User: The target is bacterial leucyl/phenylalanyl-tRNA--protein transferase: MNDQIELTPELMLGAYSVGLFPMGSSEDPDRLDWYDPDPRGVMPLYGFHLPKRLCRTALSERFTVTTDRDFEGVMRACAAPAPGRETTWISETILSLFCRLHDMGYGHSIEAWRDGEMVGGLYGVALGSAFFGESMFSRETDASKVALVHLVARLRLWGYDLLDTQFGTTHLSQFGGIEIDAADYKNRLREATRSEQRWTPLSATEIAAEIRQIREETRLAGG
The starting design is a 65-residue minibinder: MSERIEKAIEEMRREGEELGFLRIEESDNEAVREYKRELRREGRRDVDFMPVKKKDGYYVFILLF
Where do they meet?

Reply: The binder's strands cover a largely nonpolar patch formed by target L11, G14, A15, V18, L20 and W34. Binder K53 makes backbone hydrogen bonds with target W34 and D36, while binder K54 and K55 form salt bridges with target D36 and D38. The binder's second helix lies near target Q4, E6 and R31. All structures and binding outcomes here are computed, and none is confirmed by measurement. Each mutant is compared with the baseline, the best design so far.

User: Binder K36, in the second helix, hydrogen-bonds to the backbone of target E6, and binder L63, in the third strand, rests against target E10 and L11. True or false: K36L with L63E weakens predicted binding.

Reply: True, and by a wide margin. The mutant cannot be placed reliably on the target. Leucine cannot make the lysine's hydrogen bond, and glutamate would bring negative charge near target E10, so either change could be responsible.

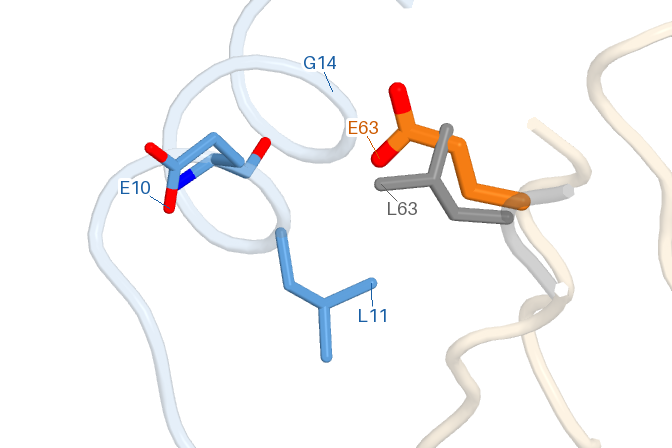
Binder L63E beside target E10, L11 and G14, with the old side chain gray, the new one orange and target residues blue. In every panel, a dashed line is a polar contact in that particular model; the text goes by what most predictions agree on, which may be fewer bonds.

User: Binder Y59, in the third strand, has no consistent target contact. Is the Y59Q mutant predicted to bind worse than the baseline?

Reply: Yes, far worse, and no dependable binding arrangement emerges. Direct contacts do not explain this, though the aromatic ring may support the binder's own fold.

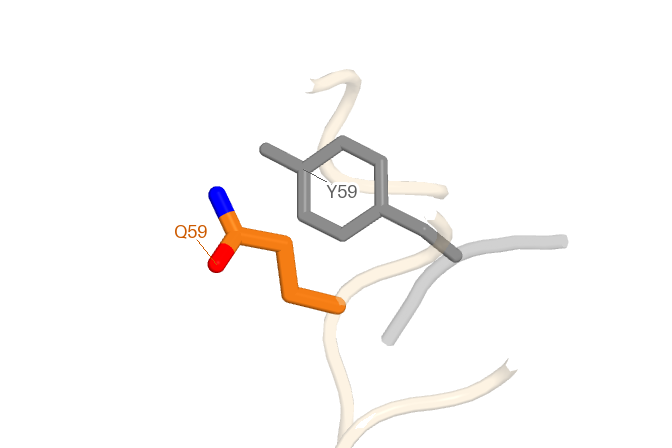
Binder Y59Q, with no target residue close enough to draw.

User: Binder L19, in the first strand, only grazes target G14, S17 and V18. After L19K, is the binder expected to bind more or less avidly?

Reply: More avidly, it seems, so L19K enters the baseline. The lysine hydrogen-bonds to target S17 and lies against target V18, although binder L63 loses contact with target E10. Lysine probably suits this edge of the patch because its carbon chain can cover the valine while its amine reaches a polar partner.

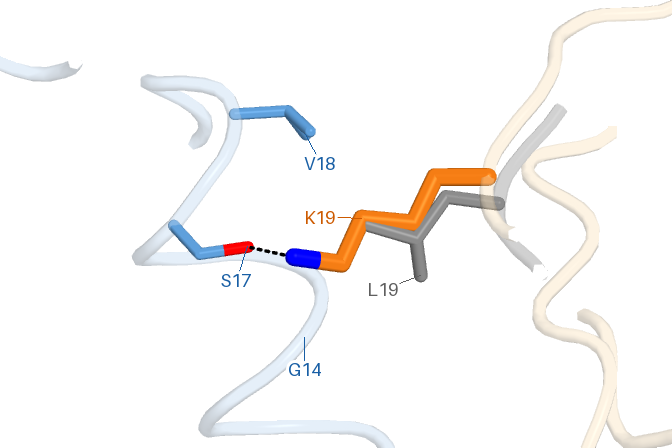
Binder L19K with target G14, S17 and V18.

User: In the second helix, binder R33 touches target E6 and the similarly charged R31, while binder K36 touches target E6 and hydrogen-bonds to its backbone. Is the mutant with R33N and K36I predicted to be the better binder?

Reply: No, it is predicted to be much worse, with no trustworthy placement. Any relief of charge repulsion may be outweighed by losing the hold around target E6. Asparagine and isoleucine also favor helices less than the residues they replace, but the two effects cannot be separated.

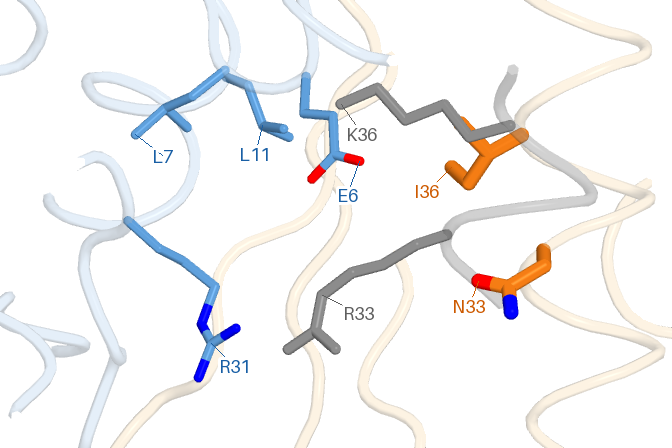
Binder R33N and K36I, laid onto the earlier design's pose, with target E6, L7, L11 and R31.

User: Binder F21, in the first strand, contacts target L20. Binder D48, in the second, hydrogen-bonds to target T8 and touches target L11. True or false: F21M with D48G makes a weaker binder in the predictions.

Reply: True, much weaker, and its position on the target is uncertain. Glycine removes the hydrogen-bonding side chain and may loosen the strand, while methionine replaces a rigid ring with a flexible chain. Either could contribute.

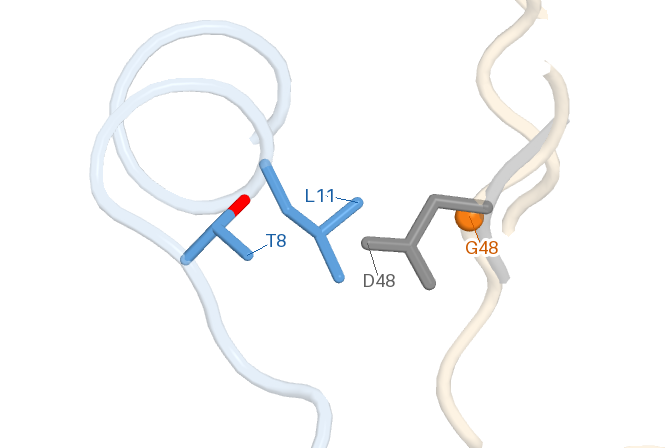
Binder D48G with target T8 and L11.

User: Binder F61, in the third strand, nestles among target L11, G14, A15, V18 and L20. Is F61Y computed to bind worse than the baseline?

Reply: Yes, far worse. Tyrosine keeps those neighbors and adds a hydrogen bond to the backbone of target G14, but a salt bridge between binder R37 and target E6 disappears. Burying a hydroxyl in this nonpolar hollow probably costs more than the new bond repays.

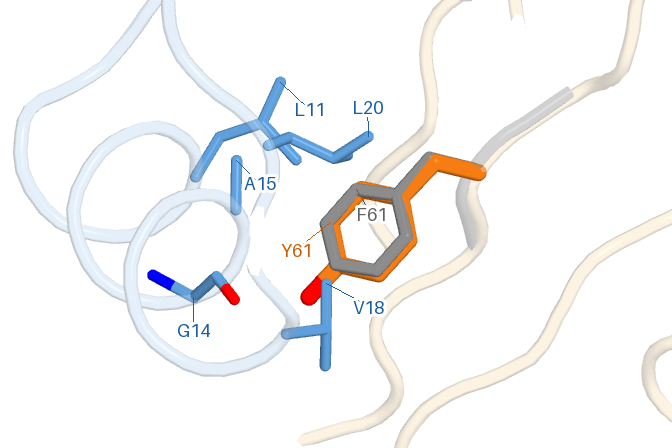
Binder F61Y among target L11, G14, A15, V18 and L20.

User: Binder M50, in the second strand, sits against target L11 and W34. Does M50L make modelled binding more or less avid?

Reply: More avid, so M50L is carried forward. Leucine touches the same two residues. Binder F21 gains contact with target V18 and binder V52 with target Y35, while binder R37 loses its salt bridge to target E6. The branched, less flexible leucine may fit this surface more neatly and let its neighbors settle closer.

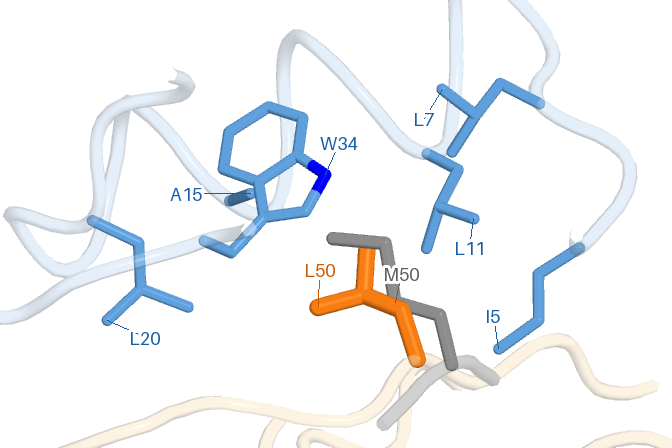
Binder M50L with target I5, L7, L11, A15, L20 and W34.

User: Binder S2 and D28, in the first and second helices, make no lasting contact with the target. Is the mutant with S2A and D28E predicted to bind better?

Reply: No, it is predicted to be comparable, and the baseline stays. Neither new side chain engages the target, which probably explains why these mild changes matter little together.

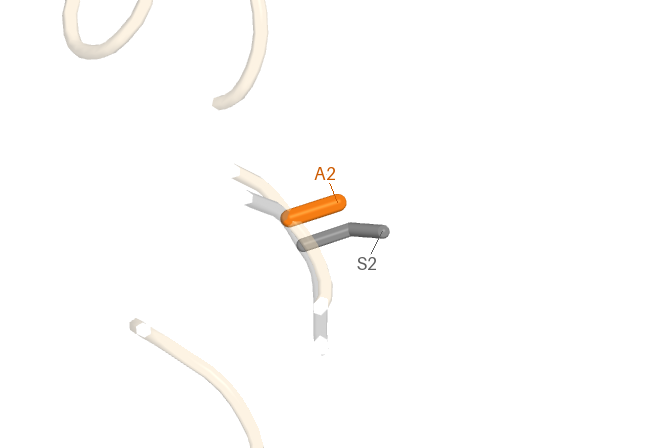
Binder S2A, with no target residue near enough to show.

User: In the present baseline, binder Y59 still has no regular partner on the target. True or false: Y59Q weakens predicted binding here.

Reply: True, and greatly. Glutamine has no regular partner either, but the binder shifts. Binder K19 loses its hydrogen bond to target S17, and binder F21 leaves target V18 and L20. Binder K19, V52 and K53 pick up contacts with target G14, D36 and D33, respectively. This suggests that the tyrosine helps hold the binding face in shape.

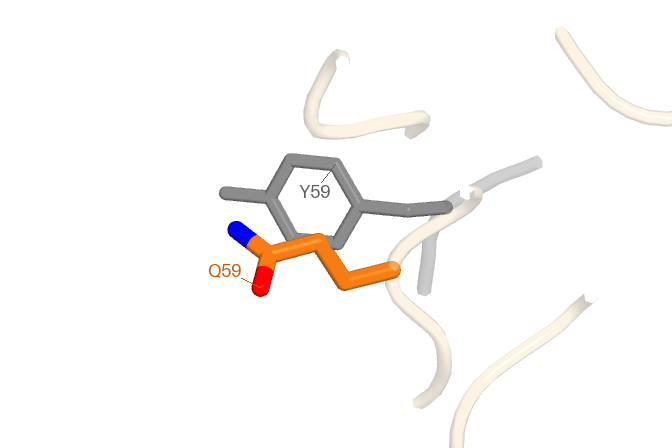
Binder Y59Q, with no target residue within drawing range.

User: Binder E10, in the first helix, lacks a stable target contact, as does binder Y59. Is E10R with Y59Q expected to bind worse than the baseline?

Reply: Yes, far worse, with no reliable bound arrangement. Y59Q alone already carries a large predicted penalty. E10R does not rescue it, and its own effect is unknown.

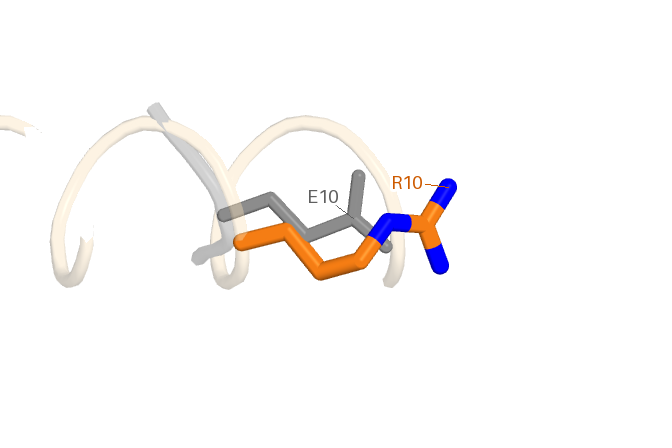
Binder E10R, laid onto the earlier design's pose, with no target residue close enough to draw.

User: Binder V52, in the second strand, contacts target L20, W34 and Y35, while binder E30, in the second helix, has no persistent target contact. After E30R and V52I, is predicted binding more or less avid?

Reply: Much less avid, it seems. Binder R30 stays unengaged and I52 retains only target L20. Binder K53 loses its backbone hydrogen bond with target W34 and its contact with target Y35, though binder R33 is no longer near the like charge of target R31. Isoleucine's extra carbon may pry the paired strands apart, but E30R could share the blame.

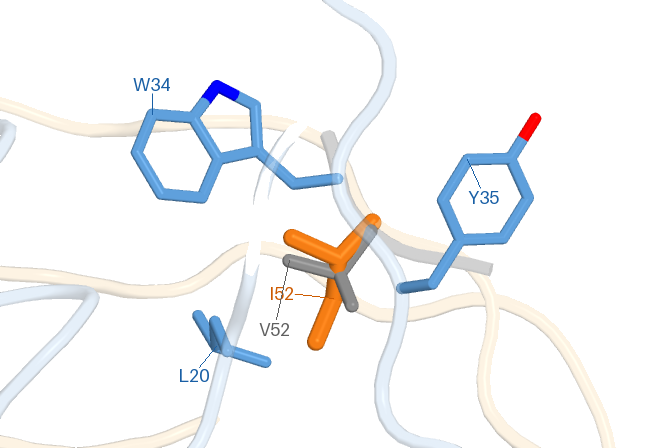
Binder V52I with target L20, W34 and Y35.

User: Binder R45, in a loop, has no regular target contact, and binder P51, in the second strand, leans on target I5. Is the mutant with R45K and P51V predicted to be the better binder?

Reply: Yes, it is predicted to be better, and both changes join the baseline. Binder K45 remains unengaged and V51 only brushes target W34, so contacts explain little. Valine favors strands and restores the backbone NH that proline lacks, which may steady the sheet, but neither change is tested alone.

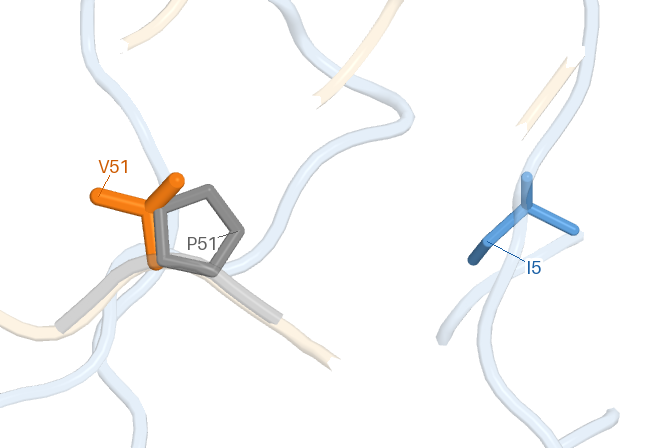
Binder P51V with target I5.

User: Binder F61 still lies among target L11, G14, A15, V18 and L20. True or false: F61N weakens computed binding.

Reply: True, severely, and the mutant has no convincing placement. Small, polar asparagine probably leaves the hollow unfilled. Together with F61Y, this suggests that the position needs both bulk and a nonpolar surface.

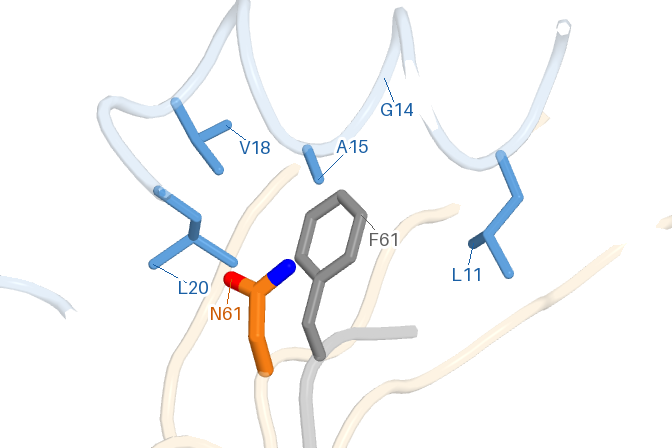
Binder F61N among target L11, G14, A15, V18 and L20.

User: Binder D48 now touches only target L11. Is D48S predicted to bind worse than the baseline?

Reply: Yes, worse. Serine still touches target L11, and binder R40 gains a salt bridge to target E6, but binder F65 loses contact with target E10. Aspartate may help position this end of the interface, although its own contacts do not explain the difference.

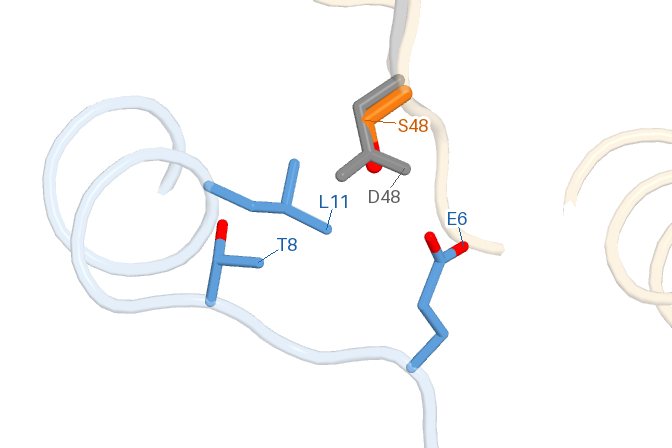
Binder D48S with target E6, T8 and L11.

User: In the baseline, binder R40, in the second helix, just skims target E6. After R40V, is binding expected to be more or less avid?

Reply: Apparently neither, as predicted binding looks unchanged, so the baseline keeps R40. Valine makes fuller contact with target E6, but a small nonpolar group probably gains little against a charged residue.

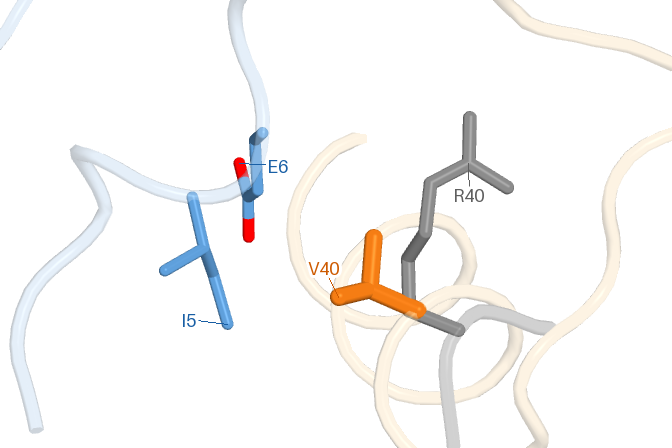
Binder R40V with target I5 and E6.

User: Binder F49, in the second strand, makes only glancing contact with target L11. Is F49V predicted to be the better binder?

Reply: No, it is predicted to be worse. Valine grazes the same residue, but binder F61 loses contact with target L11 and binder R33 with target R31. The larger ring may brace the parts of the binder that make those contacts.

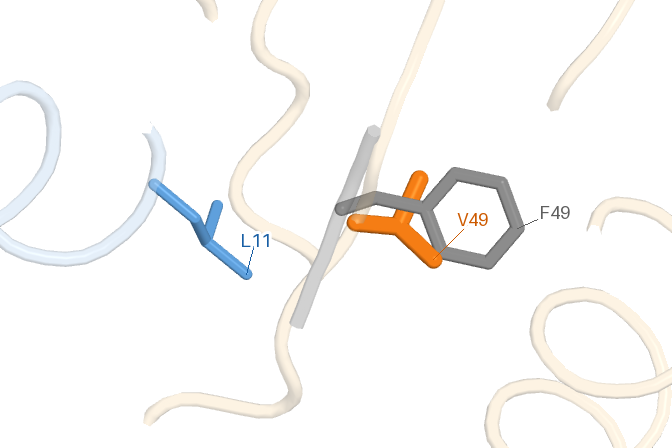
Binder F49V with target L11.

User: Which design comes out best overall?

Reply: The one carrying L19K, R45K, M50L and P51V, which has a confidently modelled interface and is predicted to bind far better than the start: MSERIEKAIEEMRREGEEKGFLRIEESDNEAVREYKRELRREGRKDVDFLVVKKKDGYYVFILLF

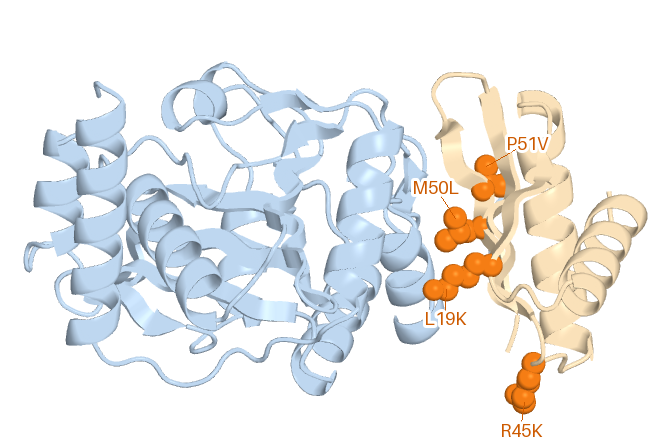
The whole final complex, with the target pale blue, the binder pale orange and side chains that differ from the start as orange spheres.

User: What does this target want from a binder?

Reply: The predictions favor a closely fitted nonpolar center: phenylalanine at binder position 61 over target G14 and A15, leucine at 50 against target L11 and W34, and valine at 52 beside the backbone bonds from binder K53 to target W34 and D36. At the rim, they favor lysine at binder position 19, reaching target S17 and V18, and aspartate at 48. The best design also keeps binder F21 against target L20, binder K36 bonded to target E6 and binder K54 paired with target D36, though their individual worth is untested.

Behind that face, the predictions favor aromatic residues at binder positions 49 and 59, and possibly a strand-friendly valine at 51. They argue against polar groups at binder position 61 and against replacing those supporting rings merely because they make little target contact. Less certainly, since the evidence comes from paired changes, they discourage extra bulk at binder position 52, negative charge at 63 and nonpolar replacements at 36.